# Side-chain changes in a nanobody against ribosomal protein uL24

The target, large ribosomal subunit protein uL24: MRLKKNDNVLVIAGKDKGKTGKVRYAFPRTDRVLVEGVNMIKRHSRARGQAKQAGIIEREAPLHVSNLMLLCSKCNKPARIGSRELADGKSVRYCKSCNEVID

The starting nanobody: QVQLVESGGGLVQPGGSLRLSCAASGFNLGDYYMNWVRQPPGKGLEWVSGIFMNFNLKTYADSVEGRFTIIRDNDKKMVYLQMTSLKTEDTAVYYCARYDIQRPSSKYDHEGQGTQVTVSS

This is the structural model for those sequences.
Amino acid sequence: MRLKKNDNVLVIAGKDKGKTGKVRYAFPRTDRVLVEGVNMIKRHSRARGQAKQAGIIEREAPLHVSNLMLLCSKCNKPARIGSRELADGKSVRYCKSCNEVID
Amino acid sequence: QVQLVESGGGLVQPGGSLRLSCAASGFNLGDYYMNWVRQPPGKGLEWVSGIFMNFNLKTYADSVEGRFTIIRDNDKKMVYLQMTSLKTEDTAVYYCARYDIQRPSSKYDHEGQGTQVTVSS
Repeated sequence: MRLKKNDNVLVIAGKDKGKTGKVRYAFPRTDRVLVEGVNMIKRHSRARGQAKQAGIIEREAPLHVSNLMLLCSKCNKPARIGSRELADGKSVRYCKSCNEVID
Repeated sequence: QVQLVESGGGLVQPGGSLRLSCAASGFNLGDYYMNWVRQPPGKGLEWVSGIFMNFNLKTYADSVEGRFTIIRDNDKKMVYLQMTSLKTEDTAVYYCARYDIQRPSSKYDHEGQGTQVTVSS
């Protein structure tokens, strides 16, 4: 999995297609992430002794990374993530569109 | 100061067409992901379409793809939504919204006041 916490992402498929947000948590074992404000699950609260409308309680649920693309802050568009090895043997992530390191 | 002003809404029959306009001021459109979102009566916001202005890269919700076209005019600082084959389900208030790619967030940082589209026989 190449997405990390704090990455900015675009949803490219499913009910939240077109939405954007920051990755809050990554779950590498299942290739899923929590994205702020994305993949909200809804629960109806019953009205409880008040005149106002019953509320909807929402929270993020994990979303598979196949539904997401990185929003690259360098080239300001969705991009795929690559990996390459530096001269010292360490790996870094880079934007495949503009070739800038994103770590 | 950033301003977004929508216009072009109205009443149309099913199958009809409308063109919505979003006039932008106070910022460089090219740096942003510009969006149309809508709120049907009694419902929450629904994303419709977006455009990465520097790249003319367009995105559409499945429900409008093939019927709606998002159009940019960087020189006039305008974003348009050309709507065709309108359905009663397209009835909503339509908002122009700006997303700042440089500041990761789940929210648009600016939205206009909206323009009403009503599709009814």

The site spans strands and loops of the target, with nonpolar Leu10, Leu71 and Pro78 alongside polar Asn8, Lys17, Thr20 and Asn76. Numbering runs sequentially along each chain rather than by an antibody scheme.

Every structure and shift in binding described here is computed, not measured. Each variant alters the running best, initially the starting nanobody, and is compared with it.

## Proline in place of Ser105, glutamine in place of Ser106

What happens on replacing two serines that only graze the target around Thr20 and Gly21? The variant is less likely to bind, by the model. No reliable pose emerges, so contacts cannot explain why.

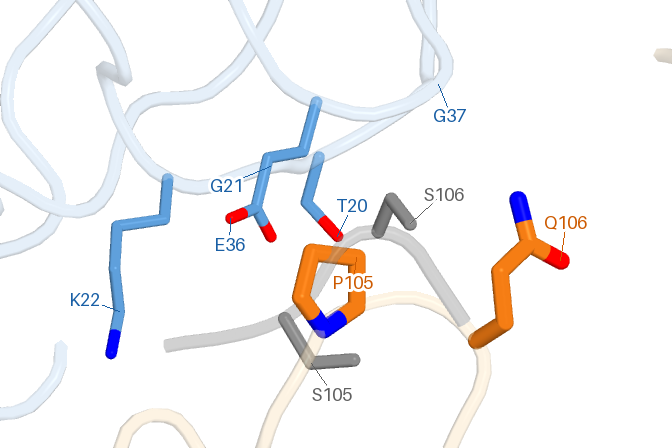
Pro105 and Gln106 (orange) replace the serines (gray) near target Thr20, Gly21 and Gly37 (blue). These views use one predicted model apiece and draw its polar contacts as dashes; the text goes by what most predictions agree on, which may be fewer bonds.

## Glutamate in place of Pro104

Can glutamate stand in for a proline that rests against target Asn8 and Lys22? The model makes binding far less likely and cannot place the nanobody with confidence. Proline's rigid ring may hold the loop in a shape that flexible, charged glutamate does not.

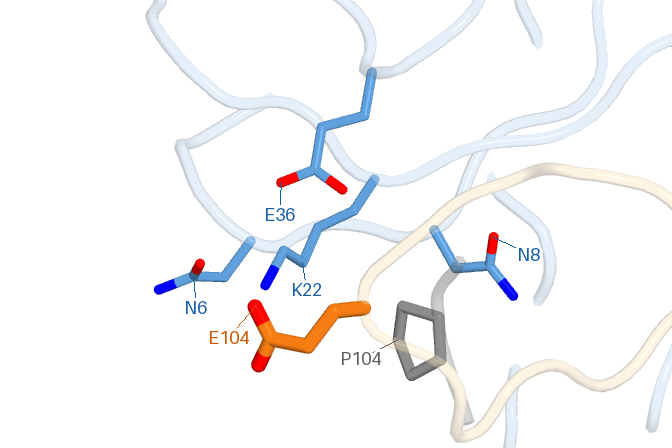
Glu104, laid onto the earlier pose, near target Asn8 and Lys22.

## Proline in place of Ile101

Ile101 touches target Asn76, and its backbone hydrogen-bonds to target Asn8. How does proline fare here? Predicted binding becomes far less likely, with no dependable pose. Proline lacks a backbone NH and restricts the chain, which may distort the loop.

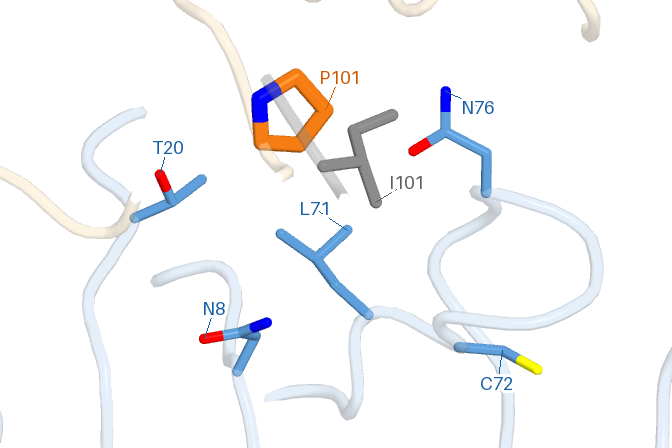
Pro101 near target Asn8, Leu71 and Asn76.

## Histidine in place of Tyr33, leucine in place of Gln102

Tyr33 lies against target Leu10 and Thr20 and hydrogen-bonds to the Gly18 backbone, while Gln102 bonds to target Asn76 and the Ser73 backbone. What if both change? By the model, this variant is far less likely to bind. Its pose is uncertain, and lost hydrogen bonds at either position could be responsible.

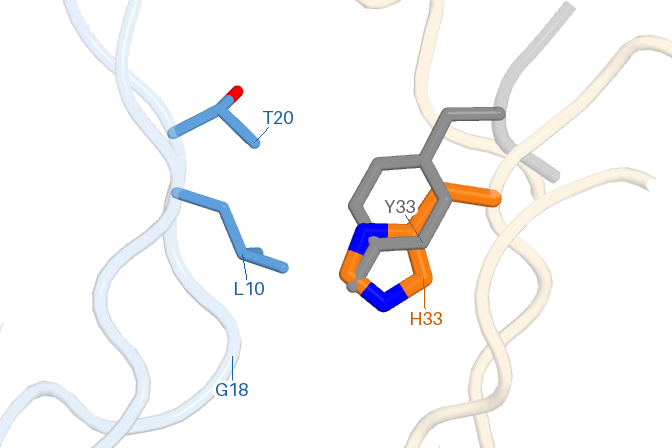
His33 near target Leu10, Gly18 and Thr20.

## Tryptophan in place of Leu57

Leu57 contacts target Pro78. What does a large ring do here? It makes the nanobody more likely to bind, by the model, and this becomes the running best. Trp57 reaches target Leu10 as well as Pro78, probably covering more nonpolar surface. Binder Tyr99 also gains a hydrogen bond to target Thr20.

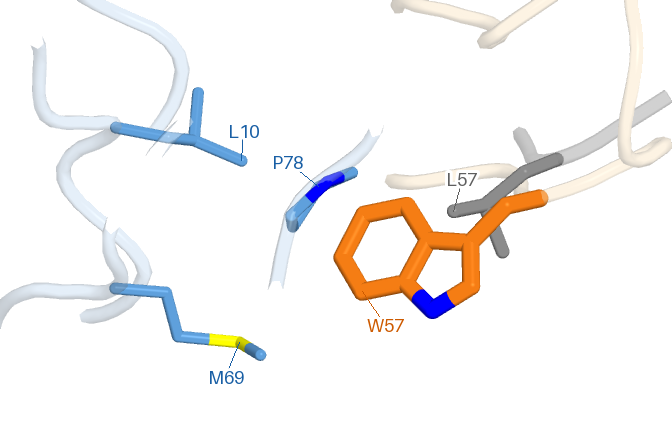
Trp57 near target Leu10, Met69 and Pro78.

## Phenylalanine in place of Tyr33

What follows from removing the hydroxyl of Tyr33, the residue that bonds to target Gly18? Binding is less likely in the model. Phe33 still meets target Leu10 and Thr20 but loses the hydrogen bond, suggesting that the bond contributes beyond the ring's packing.

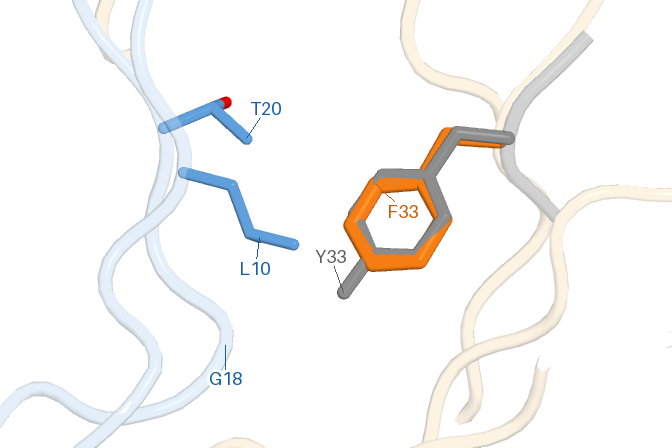
Phe33 beside target Leu10, Gly18 and Thr20.

## Lysine in place of Phe52, threonine in place of Ser106

Phe52 sits against target Leu10, Leu71, Lys77 and Pro78, while Ser106 skims the target near Thr20 and Gly37. How does this pair of changes fare? The model finds binding far less likely and gives no trustworthy pose. A charge among nonpolar residues is plausibly costly, though threonine may contribute.

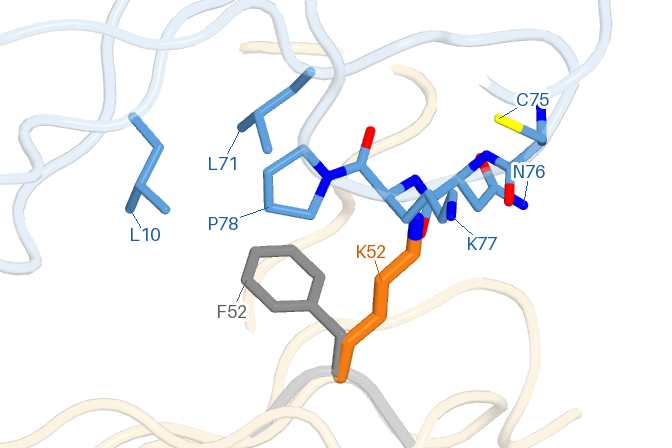
Lys52, laid onto the earlier pose, near target Leu10, Leu71 and Pro78.

## Asparagine in place of Tyr99

Tyr99 hydrogen-bonds to target Asn8 and Thr20 and leans on the latter. What does a smaller polar residue do? The variant is more likely to bind, by the model, so Asn99 joins Trp57 in the running best.

Asn99 keeps only the bond to target Thr20. The backbone bond to target Asn8 passes from binder Ile101 to Gln102. Binder Pro104 trades target Lys22 for Thr20, binder Tyr33 gains packing against target Gly18, and binder Phe52 leaves target Lys77. The smaller side chain may let the loop settle differently.

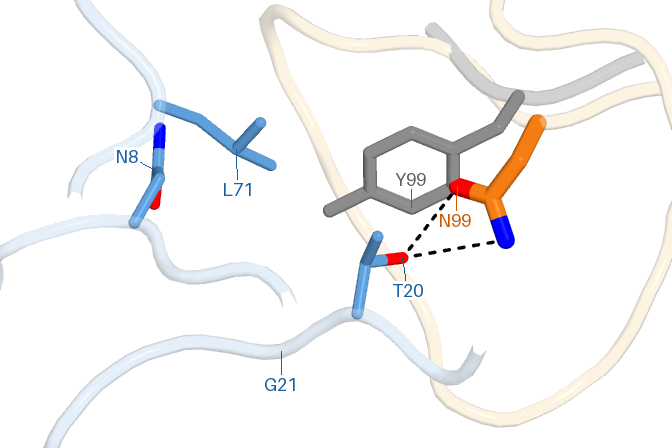
Asn99 near target Asn8 and Thr20.

## Leucine in place of Tyr33 and Pro104

Tyr33 meets target Leu10, Gly18 and Thr20, and Pro104 now touches target Asn8, Thr20, Gly21 and Leu71. Can leucines fill both roles? Modelled binding is far less likely, and the pose is unresolved. Leucine offers neither tyrosine's hydroxyl nor proline's rigidity, and either loss could matter.

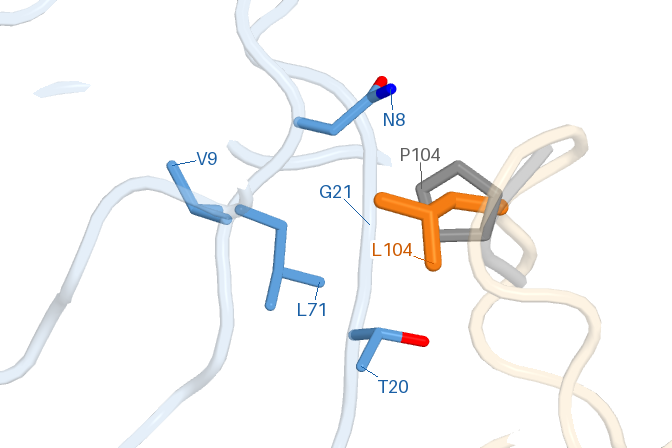
Leu104 near target Asn8, Thr20, Gly21 and Leu71.

## Methionine in place of Ser106

Ser106 now pairs backbone to backbone with target Thr20, and both touches target Gly37 and hydrogen-bonds to its backbone. Does methionine suit this spot? The model rates the variant far less likely to bind. Met106 touches target Lys19 and Gly37, but both hydrogen bonds disappear, which suggests that a small polar residue fits better.

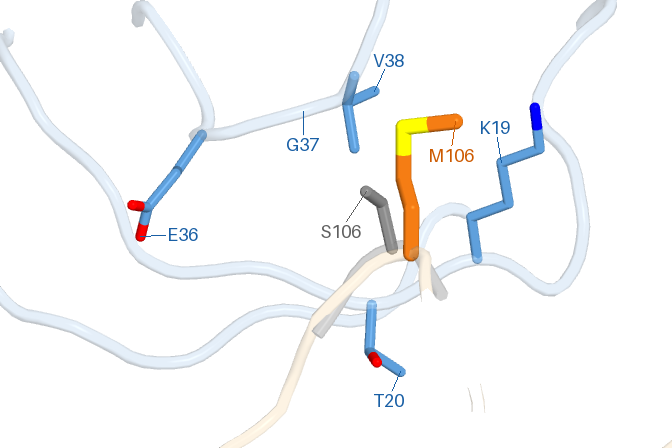
Met106 near target Lys19, Thr20 and Gly37.

## Arginine in place of Phe55, glutamine in place of Ile101

Phe55 rests on target Lys77 and Pro78, and Ile101 on target Asn76. What do polar replacements bring? They make predicted binding far less likely. Arg55 finds no lasting contact, Gln101 only brushes Asn76, and binder Gln102 loses its hold on target Asn8 and Ser73. Repulsion from Lys77 or a loosened loop could explain this.

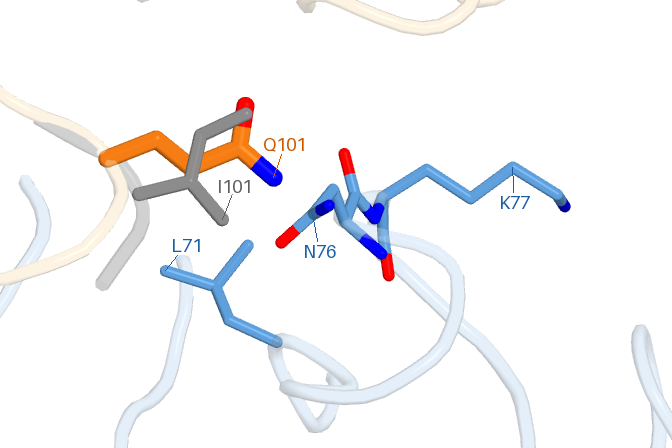
Gln101 near target Leu71, Asn76 and Lys77.

## Serine in place of Ile101

What if only Ile101, which lies against target Asn76, changes? By the model, binding is far less likely. Ser101 hardly reaches Asn76, the pose shifts, and binder Gln102 again loses target Asn8 and Ser73. Isoleucine's branched, nonpolar bulk seems to position its neighbor.

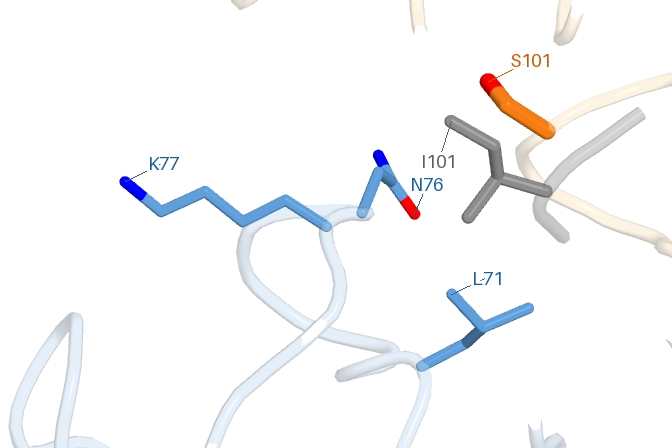
Ser101 beside target Leu71, Asn76 and Lys77.

## Asparagine in place of Tyr33

Can a small amide take over tyrosine's packing and its hydrogen bond to target Gly18? The variant comes out far less likely to bind, with no settled pose in the model. Asparagine is probably too short to do both jobs.

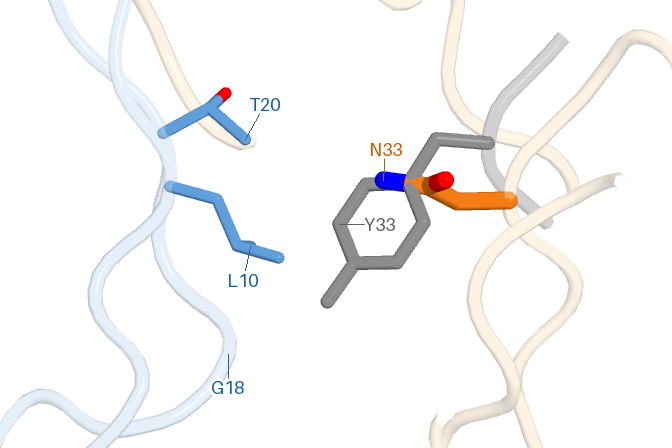
Asn33 near target Leu10, Gly18 and Thr20.

## Methionine in place of Phe52, histidine in place of Tyr108

Phe52 contacts target Leu10, Leu71 and Pro78, while Tyr108 grazes target Gly18 and Lys19. What comes of changing both? The computed chance of binding falls sharply. Met52 keeps only Pro78, His108 has no stable partner, and binder Asn99 and Gln102 each lose a hydrogen bond. Reduced nonpolar coverage may be the cause, though neither change is tested alone.

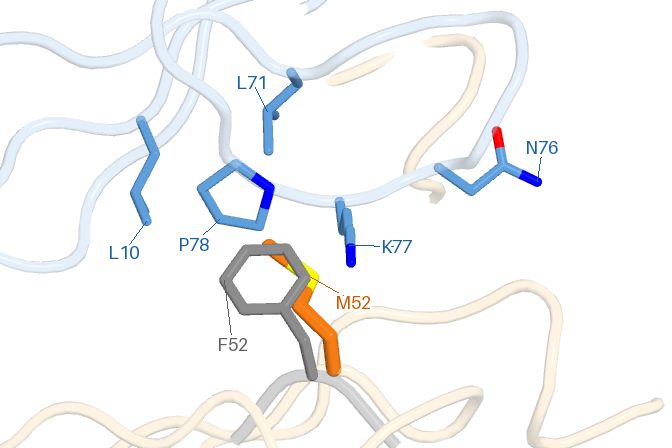
Met52 near target Leu10, Leu71 and Pro78.

## Tryptophan in place of Tyr33

How does a larger ring fare where tyrosine meets target Leu10, Gly18 and Thr20? The model judges binding far less likely and offers no firm pose. Tryptophan lacks the hydroxyl and may be too bulky.

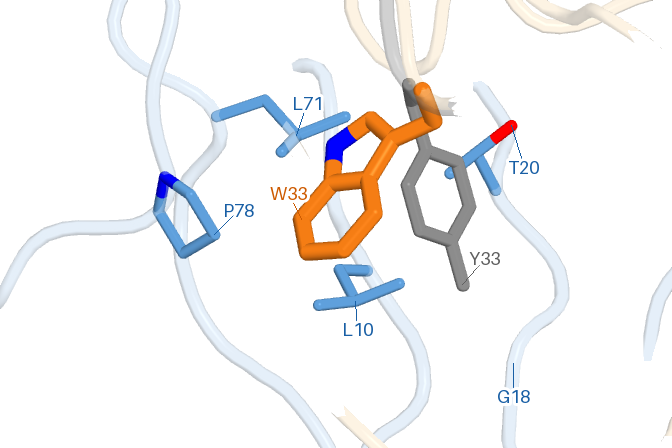
Trp33, laid onto the earlier pose, near target Leu10, Gly18 and Thr20.

## Leucine in place of Ser106

Can leucine replace the serine that bonds to target Thr20 and Gly37? This variant is far less likely to bind, by the model. Leu106 touches Gly37 but, like methionine, makes neither bond, perhaps because its bulk holds the backbones apart.

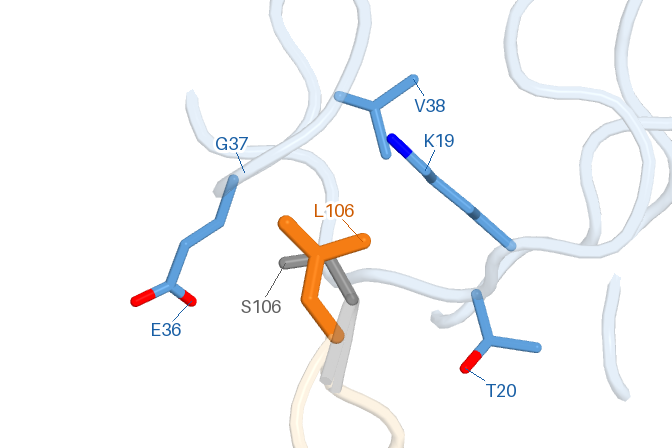
Leu106 near target Thr20 and Gly37.

## Isoleucine in place of Leu29, threonine in place of Phe55

Leu29 has no persistent target contact, while Phe55 lies on target Lys77 and Pro78. What do these two changes do? Binding becomes more likely in the model, and both are kept. Ile29 likewise lacks a steady contact, and Thr55 touches only Lys77. The contacts do not explain the gain, and neither change can be credited alone.

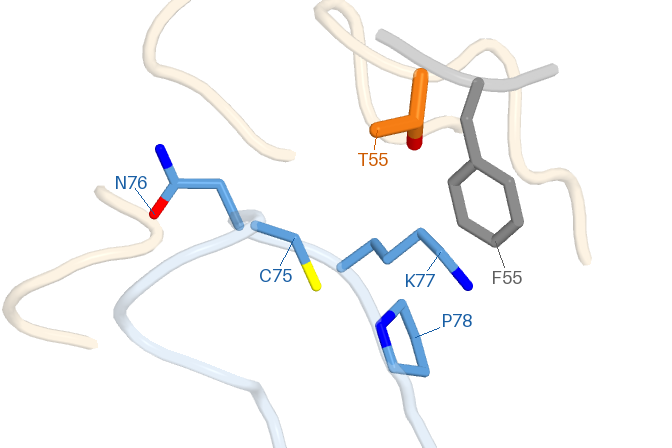
Thr55 near target Lys77 and Pro78.

## The design with Ile29, Thr55, Trp57 and Asn99

The overall best carries these four changes: QVQLVESGGGLVQPGGSLRLSCAASGFNIGDYYMNWVRQPPGKGLEWVSGIFMNTNWKTYADSVEGRFTIIRDNDKKMVYLQMTSLKTEDTAVYYCARNDIQRPSSKYDHEGQGTQVTVSS

By the model, it is far more likely to bind than the start, and its interface is predicted with confidence.

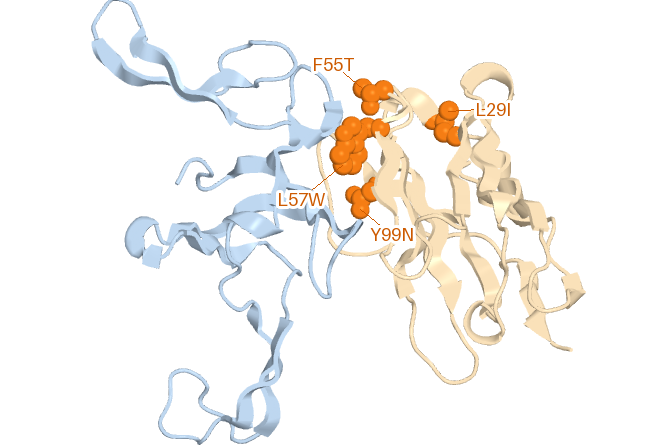
The final complex, with the target pale blue, the binder pale orange and the changed side chains as orange spheres.

## What the predictions favor

Over target Leu10, Leu71 and Pro78, the predictions favor aromatic rings at binder positions 52 and 57. Position 33 does best with tyrosine, which combines packing with a bond to the target's Gly18 backbone. Phenylalanine costs less there than asparagine or tryptophan.

In the binder's long loop, they favor compact, polar Asn99 toward target Thr20, branched Ile101 against target Asn76, hydrogen-bonding Gln102, rigid Pro104 and small Ser106 beside target Gly37. The evidence for Phe52 and Gln102 comes only from contacts and paired changes. Binder Trp47, Tyr60 and Asp62 engage target Lys17, the last through a salt bridge, but are never varied.

The predictions argue against long nonpolar side chains at 106, proline or serine at 101, glutamate at 104 and, more tentatively, charge at 52.